The target is a metallophosphoesterase family protein from Deinococcus, and the sequence shown may be just one domain of it. The site spans two helical stretches, the loops that follow them and a residue of a nearby strand.

Target sequence: MKIAAFGDVHGNRHALEAIVRDIGWFTPDVWVNLGDSLYGGADPAGAWSLLTELRERHHLVEVRGNTDERLGTPLAEVTEKRRMLEWLHSVLPRGAGEFVGALPLTRELADGEVLVAHGS

Starting binder, a 125-residue nanobody: QVQLQESGGGLVQAGGSLRLSCAASGRTSSIAIMGWFRQAPGKEREFVAAIQWIVGDTKYVDSVKGRFTISRDNSKNTVYLEMNSLKPEDTAVYYCGAGPPGSPYPIEEGEADYWGQGTQVTVSS

Here is the predicted structure of the unmutated complex.
């Protein structure tokens, strides 16, 4: 089983494209997104679009990072960075924030031999 | 299962151009990489070009660089090979090949998991 792991995309579509380009020639069985996918970079919609294509065409396993949890928090409960979160929700498809905020904290692969989690 | 269907082969004069198409059908979610290969009479099949399905990165054999271009149309599950400045030594049966996620075959090394039936390209001098 070939596993390709990446994370901390932070809305950087071009970094994600480079990862998929470089590793994709090895034809991984499973792609692992370690989280923090959308918050912090210039192209969250582009990053979301590429992740969606990975989910549809390949086996993509994902776990929740800290900024995914923040993006999944209802705006009424947000105490800082509200304008950034409002902007993110405005440029992302409806439900994208809820999707990444609802991802599990951990996943198991290879019949329990591999544990996947976001690092601090 | 993936089915691959080539088209666009034919007879052309040296210096001419052809465009090959390969349409994929069936479980197209099982495609990570697609490529073109060719087999001249009495020779082994050789790699020509390949493209990654998602991000469109490409690889070519040195003898076709600058003359051939591989491209894809994701909406049609189709890859193309634009062949320009054709030479008599480009004469071969051209095959489309595809590799799924987890394929043990590096496609640029001449192997693939799925194959089309081939299309003849003949370049006359």
């Amino acid at each position: 089983m070939k596993i390709a792991a990446f994370g901390d995309v932070h809305g950087n579509r071009h970094a994600l494209e480079a990862i998929v380009r470089d590793i994709g020639w090895f034809t991984p069985d499973v792609w692992v997104n370690l989280g923090d996918s959308l918050y912090g970079g210039a192209d969250p919609a582009g990053a979301w679009s590429l992740l969606t294509e990975l989910r549809e065409r390949h086996h993509l396993v994902e776990v929740r990072g800290n900024t995914d949890e923040r993006l999944g928090t209802p705006l009424a409960e947000v105490t800082e960075k509200r304008r950034m979160l409002e902007w993110l929700h405005s440029v992302l498809p409806r439900g994208a924030g809820e999707f990444v905020g609802a991802l599990p904290l951990t996943r198991e692969l290879a019949d329990g031999e591999v544990l996947v989690a976001h690092g601090s | 299962q993936v089915q691959l269907q080539e088209s666009g082969g034919g007879l052309v004069q040296a210096g001419g151009s052809l465009r090959l198409s390969c349409a994929a059908s069936g479980r197209t979610s099982s495609i990570a990489i697609m490529g073109w290969f060719r087999q001249a009479p009495g020779k082994e099949r050789e790699f020509v070009a390949a493209i990654q399905w998602i991000v469109g990165d490409t690889k070519y054999v040195d003898s076709v660089k600058g003359r051939f271009t591989i491209s894809r149309d994701n909406s049609k599950n189709t890859v193309y090979l634009e062949m320009n400045s054709l030479k008599p030594e480009d004469t071969a049966v051209y095959y489309c090949g595809a590799g799924p996620p987890g394929s043990p075959y590096p496609i640029e090394e001449g192997e693939a998991d799925y194959w089309g039936q081939g299309t003849q390209v003949t370049v006359s001098s």

Numbering runs sequentially along each chain rather than by an antibody scheme. The nanobody's CDR2 lies against the target helix bearing Arg21 and Trp25 and reaches the helix bearing Glu53 and Arg57, while CDR1 and CDR3 meet the loop at Thr27. Every structure and outcome here is a computed view of the interface, and none is a laboratory measurement. Each design mutates the working design, the best so far, and is compared with it.

## Design 1: Position 52

What does Q52L do in CDR2?

Prediction: Computed binding goes up. The binder's Gln52 packs against target Arg21, Gly24 and Trp25 and hydrogen-bonds to the Arg21 backbone. Leucine gives up that bond but keeps all three neighbours, suggesting that this patch rewards nonpolar packing more than a polar partner. Q52L enters the working design.

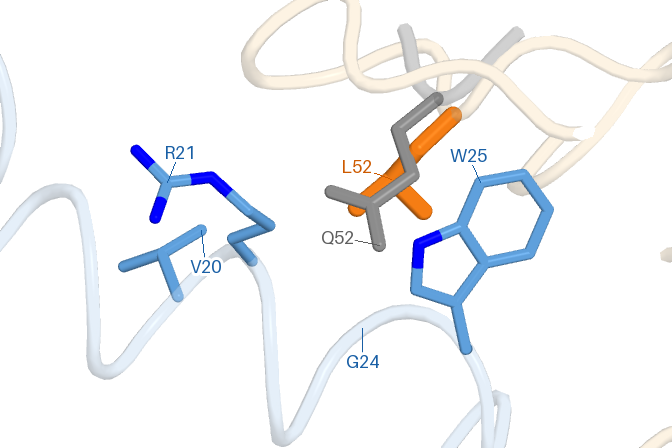
Q52L beside target Arg21, Gly24 and Trp25, with the old side chain gray, the new one orange and target residues blue. The close-ups each come from a single predicted structure, whose polar contacts are dashed; only those that persist from model to model count as bonds in the text.

## Design 2: Asparagine at 52

How does L52N fare?

Prediction: It is strongly disfavored by the calculation, which finds no reliable binding pose. Asparagine resembles leucine in shape but is polar, so it probably makes a poor cover for target Gly24 and Trp25. It is also shorter than the original glutamine. Leu52 stays.

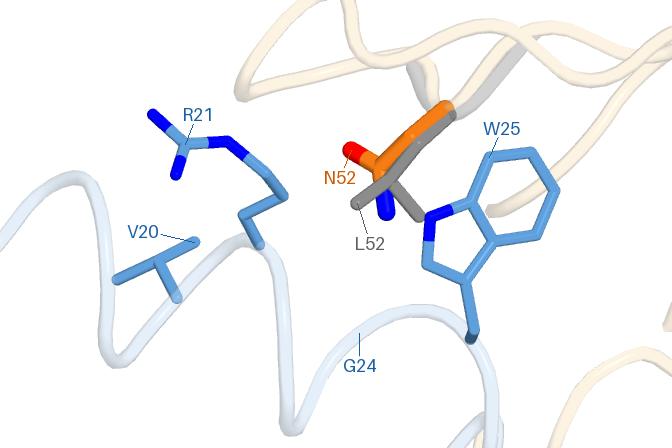
L52N laid onto the earlier pose, near target Arg21, Gly24 and Trp25.

## Design 3: Position 59

What follows from K59L in CDR2?

Prediction: The mutation is predicted to be damaging. Both the binder's Lys59 and its replacement rest on target Trp25, so the contacts leave the decline unexplained. Lysine's long chain and positive charge may suit the aromatic ring better, and it remains.

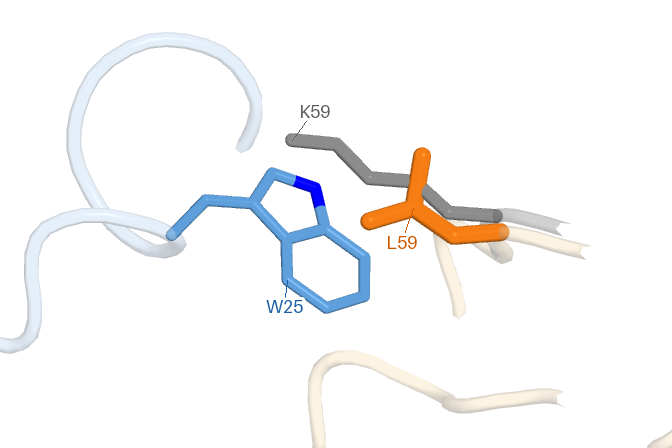
K59L next to target Trp25.

## Design 4: Position 29

How does CDR1 take S29R?

Prediction: Computed binding holds about level. The binder's Ser29 only grazes target Arg57, whereas arginine lies against target Glu56 and hydrogen-bonds to its backbone. An extra bond at the rim may be worth little where water competes for it. The mutation is not kept.

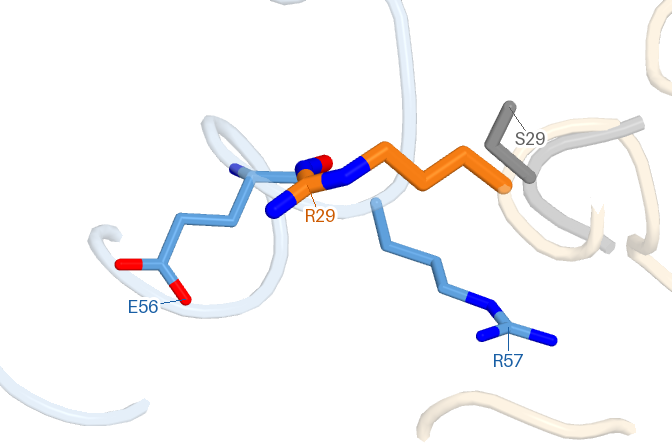
S29R with target Glu56 and Arg57.

## Design 5: Positions 31 and 99

What happens with I31T/G99L, in CDR1 and CDR3?

Prediction: The pair is predicted to be advantageous. Thr31 preserves the backbone hydrogen bond from binder position 31 to target Arg57 and adds another, as its hydroxyl allows. Leu99 brushes target Thr27, where glycine had no steady contact. The binder's Ser103 also settles against Thr27, while its Ile54 leaves Arg57. Neither mutation can be credited alone, and both are carried forward.

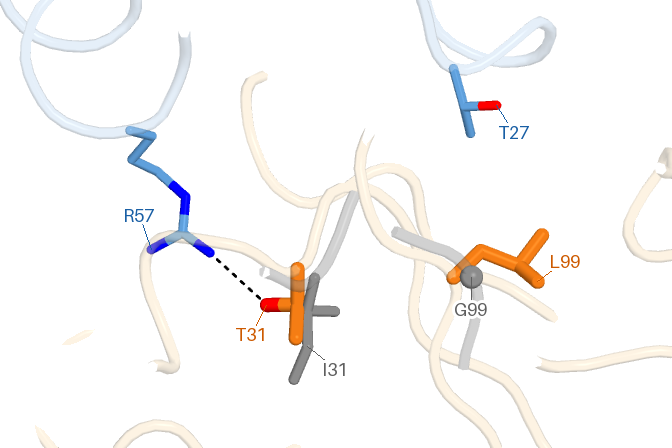
I31T/G99L with target Thr27 and Arg57.

## Design 6: Positions 50 and 57

What is the effect of A50I/D57I in CDR2?

Prediction: The calculation heavily disfavors the pair and yields no dependable pose. In the working design, the binder's Ala50 sits against target Trp25, and its Asp57 hydrogen-bonds to that ring and forms a salt bridge with target Arg21. Isoleucine can make neither polar interaction, and at 50 it may crowd the ring. Both mutations are dropped.

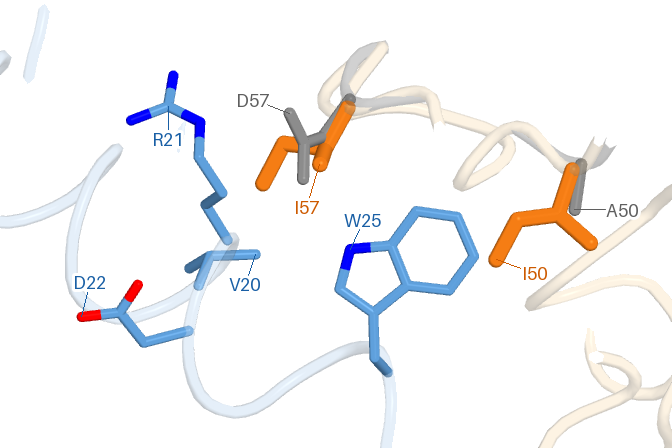
A50I/D57I laid onto the earlier pose, near target Arg21 and Trp25.

## Design 7: Isoleucine at 52

What does the isomer swap L52I do?

Prediction: Computed binding goes down. Ile52 still meets target Gly24 and Trp25 but loses Arg21, and new contacts from the binder's Ile54 to target Arg57 and His58 do not compensate. Isoleucine branches closer to the backbone, so shape appears to matter here alongside hydrophobicity. Leucine is retained.

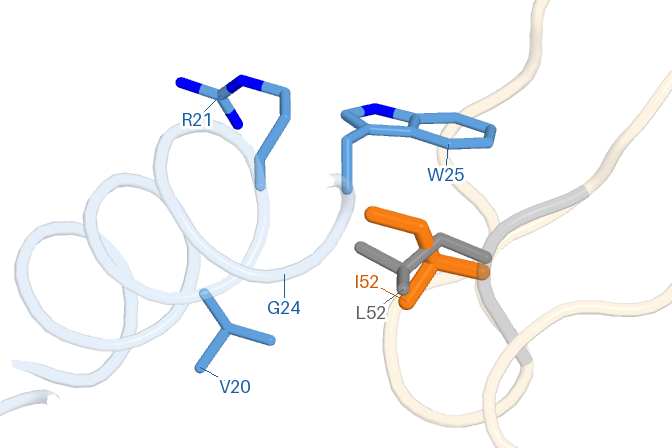
L52I among target Arg21, Gly24 and Trp25.

## Design 8: Positions 29 and 53

How does S29Y/W53Q, in CDR1 and CDR2, compare?

Prediction: The pair is predicted to be tolerated, with no real change. Binder position 29 stays peripheral, and Gln53 only skims target Glu53 and Arg57, where tryptophan lay against Arg57. Binder Thr28 and Thr31 also lose their backbone hydrogen bonds to Arg57. These contacts seem dispensable, unless the two mutations offset each other. Neither is adopted.

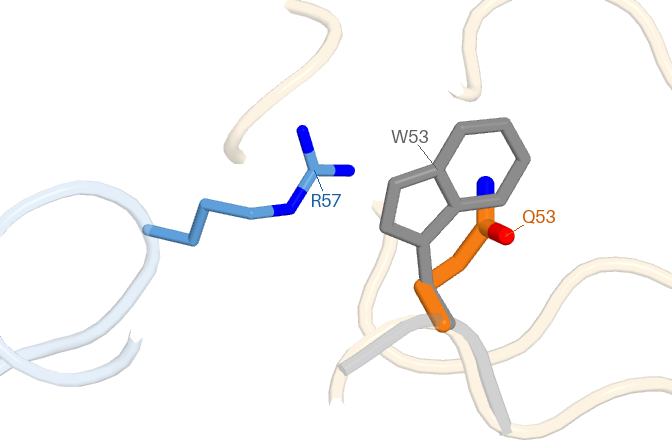
W53Q beside target Arg57.

## Design 9: Position 32

What comes of A32V in CDR1?

Prediction: Computed binding is essentially unchanged. Valine turns alanine's glancing contact with target Thr27 and His58 into real packing, and the binder's Leu99 closes on Thr27. Binder Thr28 and Thr31 again lose their backbone bonds to target Arg57, so gains and losses may cancel. Ala32 stays.

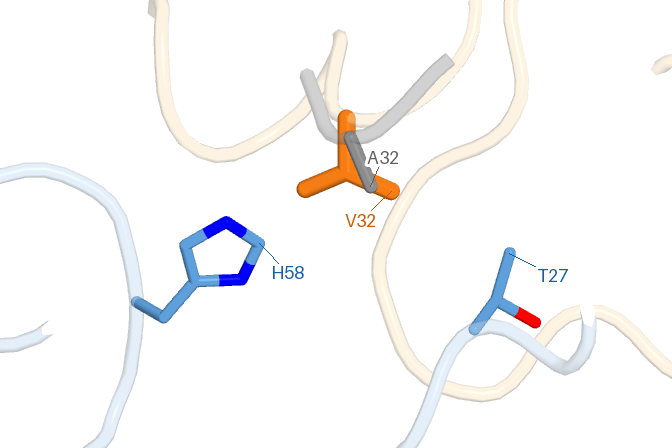
A32V with target Thr27 and His58.

## Design 10: Positions 52 and 57

Where does L52K/D57S lead?

Prediction: It is predicted to be severely damaging, and no credible pose emerges. Lys52 would bring a positive charge to leucine's patch beside target Arg21, just as Ser57 removes the binder's negative partner for that arginine. Either could be responsible, and the working design is unchanged.

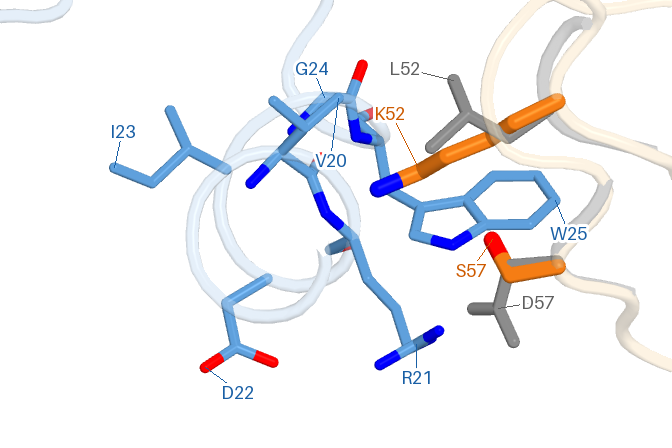
L52K/D57S laid onto the earlier pose, near target Arg21, Gly24 and Trp25.

## Design 11: Positions 33 and 52

What does I33V/L52Y do across CDR1 and CDR2?

Prediction: Computed binding falls sharply. The shorter Val33 keeps target Trp25 but loses Thr27. Tyr52 leaves target Arg21, reaches Val20 and hydrogen-bonds to His58, while the binder's Ile54 shifts off Val20. The large ring may displace its neighbour, though the valine could share the blame. Both are discarded.

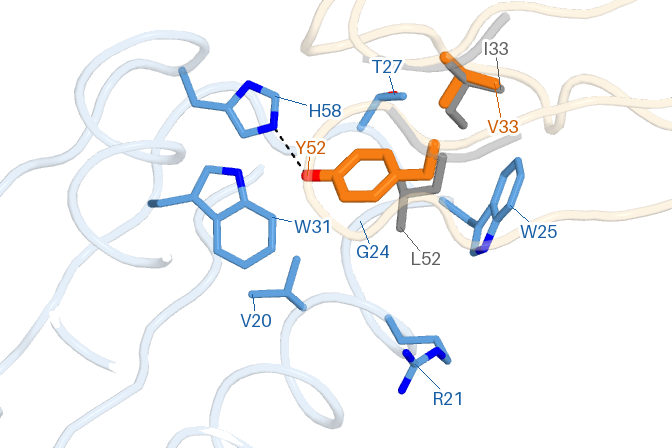
I33V/L52Y with target Val20, Trp25, Thr27 and His58.

## Design 12: Positions 31 and 54

How does T31I/I54F, in CDR1 and CDR2, fare?

Prediction: The calculation strongly disfavors it. Restoring the binder's Ile31 removes threonine's hydrogen bonds to target Arg57. Phe54 keeps isoleucine's contacts with target Val20, Glu53 and Leu54 and adds Arg57. Lost bonds or an oversized ring between the helices could explain the decline, so touching more residues is no guarantee. Neither mutation is kept.

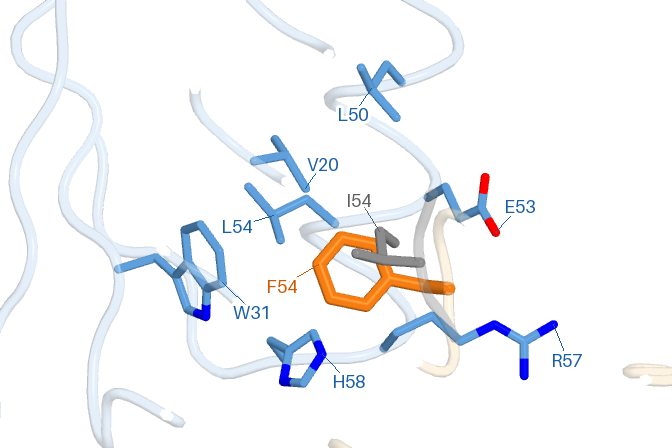
I54F among target Val20, Glu53, Leu54 and Arg57.

## Design 13: Position 51

What is the effect of I51H in CDR2?

Prediction: Computed binding drops. Either binder side chain hardly reaches target Trp25. The backbone bonds to target Arg57 disappear, but they did so without net cost in designs 8 and 9. Position 51 usually faces a nanobody's core, so histidine may unsettle the loop from within. Ile51 remains.

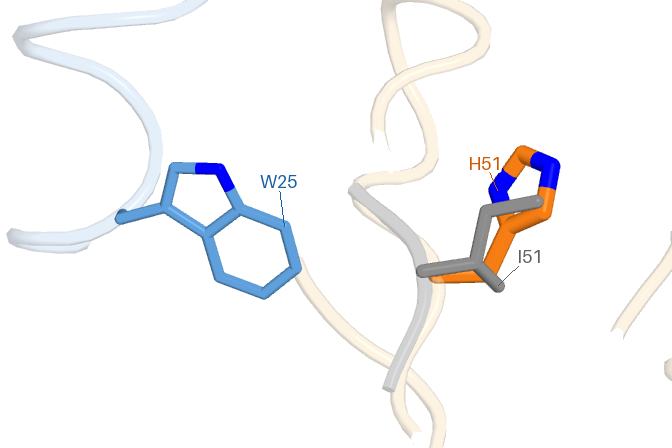
I51H near target Trp25.

## Design 14: Positions 59 and 102

What follows from K59V/G102L, in CDR2 and CDR3?

Prediction: The pair is predicted to be highly damaging. The binder's Val59 still meets target Trp25, but Leu102 loses glycine's backbone-to-backbone hydrogen bond with target Thr27, and Leu52 slips off target Arg21. A side chain at 102 may prevent close approach, although replacing Lys59 was already costly in design 3. Both are left behind.

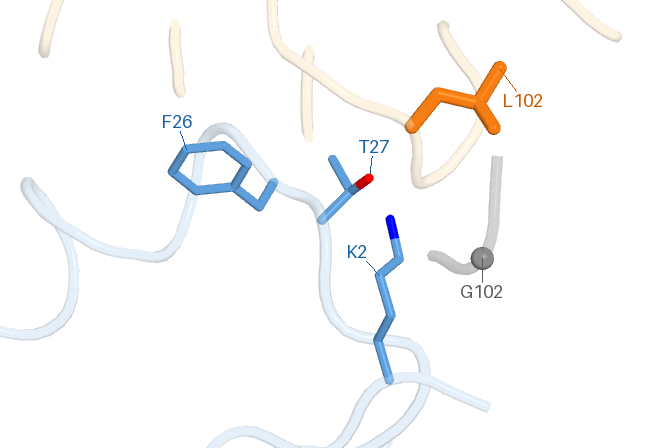
G102L near target Phe26 and Thr27, with the old binder laid onto the new pose.

## Design 15: Positions 54 and 57

How does CDR2 take I54Y/D57Y?

Prediction: Computed binding goes far down. The binder's Tyr54 abandons target Val20, Glu53 and Leu54 for Arg57 and His58. Its Tyr57 still touches target Arg21 but loses the salt bridge and all contact with Trp25. The rings seem to reproduce neither isoleucine's fit nor aspartate's polar pairing, and neither is retained.

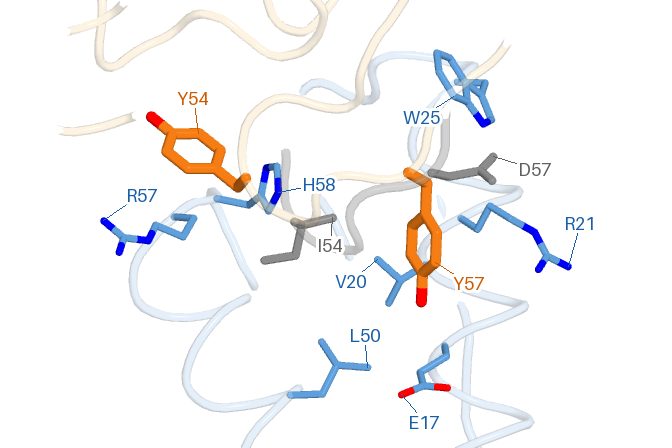
I54Y/D57Y with target Arg21, Trp25, Arg57 and His58.

## Design 16: Positions 54 and 102

What happens with I54L/G102P?

Prediction: It is heavily disfavored by the calculation. The binder's Leu54 keeps isoleucine's partners and adds target Leu50. Pro102 rests on target Asp29 without the backbone bond to Thr27, and binder Leu52 again leaves target Arg21. Rigid proline is the likelier cause, though it is not tested alone. The working design stands.

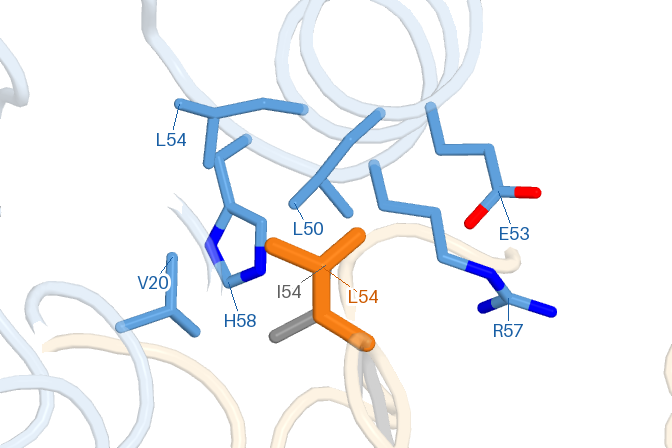
I54L among target Val20, Leu50, Glu53 and Leu54.

## Design 17: Positions 102 and 103

What does G102T/S103T do in CDR3?

Prediction: A large loss of computed binding follows. The binder's Gly102 bonds to the backbone of target Thr27, and its Ser103 makes backbone hydrogen bonds with Lys2 and Thr27. The threonines lose all of these and make only fleeting contact, perhaps because branched side chains hinder the loop shape required. Neither is carried forward.

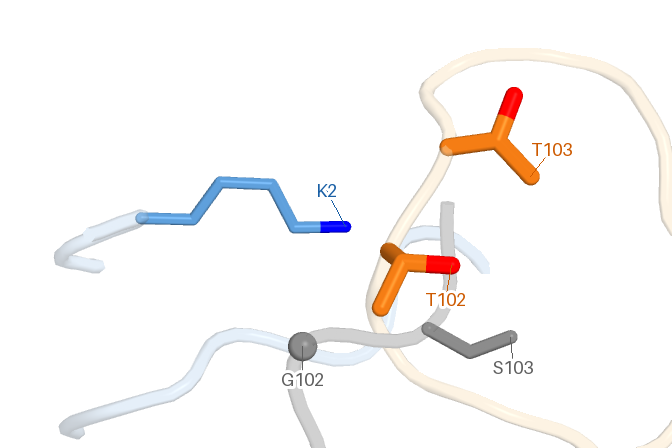
G102T/S103T near target Lys2, with the old binder laid onto the new pose.

## Design 18: Positions 100 and 101

How does P100V/P101D in CDR3 compare?

Prediction: The calculation favors it. The binder's Val100, like the proline before it, only brushes target Thr27. Asp101 replaces several faint contacts with packing and a hydrogen bond to target His58, although binder Ile54 loses target Leu54 and Ser103 packs less on Thr27. The new bond may help, as may removing two rigid prolines. Both mutations join the working design.

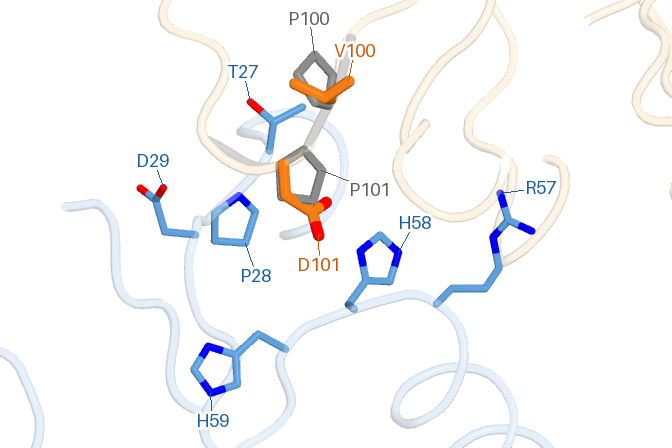
P100V/P101D with target Thr27, Asp29 and His58.

## What this target wants

Design 18 is the best overall, carrying I31T/Q52L/G99L/P100V/P101D. Its computed binding is far above that of the starting nanobody, and its interface is predicted with confidence.

Final sequence: QVQLQESGGGLVQAGGSLRLSCAASGRTSSTAIMGWFRQAPGKEREFVAAILWIVGDTKYVDSVKGRFTISRDNSKNTVYLEMNSLKPEDTAVYYCGALVDGSPYPIEEGEADYWGQGTQVTVSS

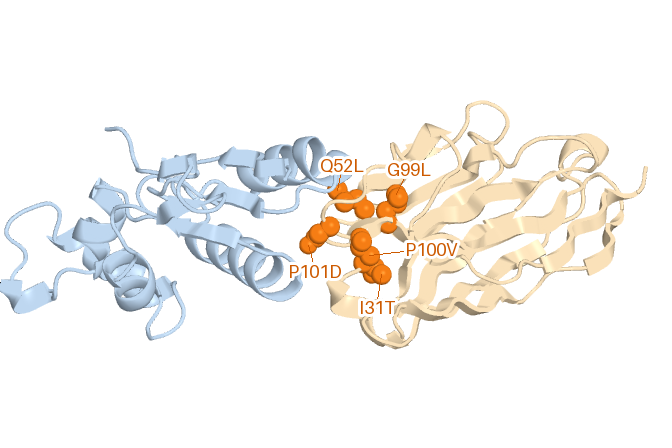
The final complex, with the target pale blue, the binder pale orange and side chains that differ from the start as orange spheres.

The predictions favor a binder that surrounds target Trp25, here with Ile33, Ala50, Leu52, Asp57, Lys59 and Ile107. The clearest preferences are for leucine at 52, spanning target Arg21, Gly24 and Trp25, for lysine over leucine at 59, and for isoleucine over histidine at 51.

Evidence from paired mutations is less direct. It favors an acidic binder residue at 57 beside target Arg21 and Trp25, an aliphatic one at 54 against Val20, and small Gly102 and Ser103 for backbone bonding at Thr27. Polar Thr31 near target Arg57 and Asp101 at His58 each belong to a favored pair, with Leu99 and Val100 respectively.

The predictions argue against polar, bulky or beta-branched replacements for the binder's Leu52, aromatic rings at 54, loss of Asp57 and any enlargement of Gly102. Binder positions 29, 32 and 53 appear more forgiving, but the changes tried there bring no computed gain.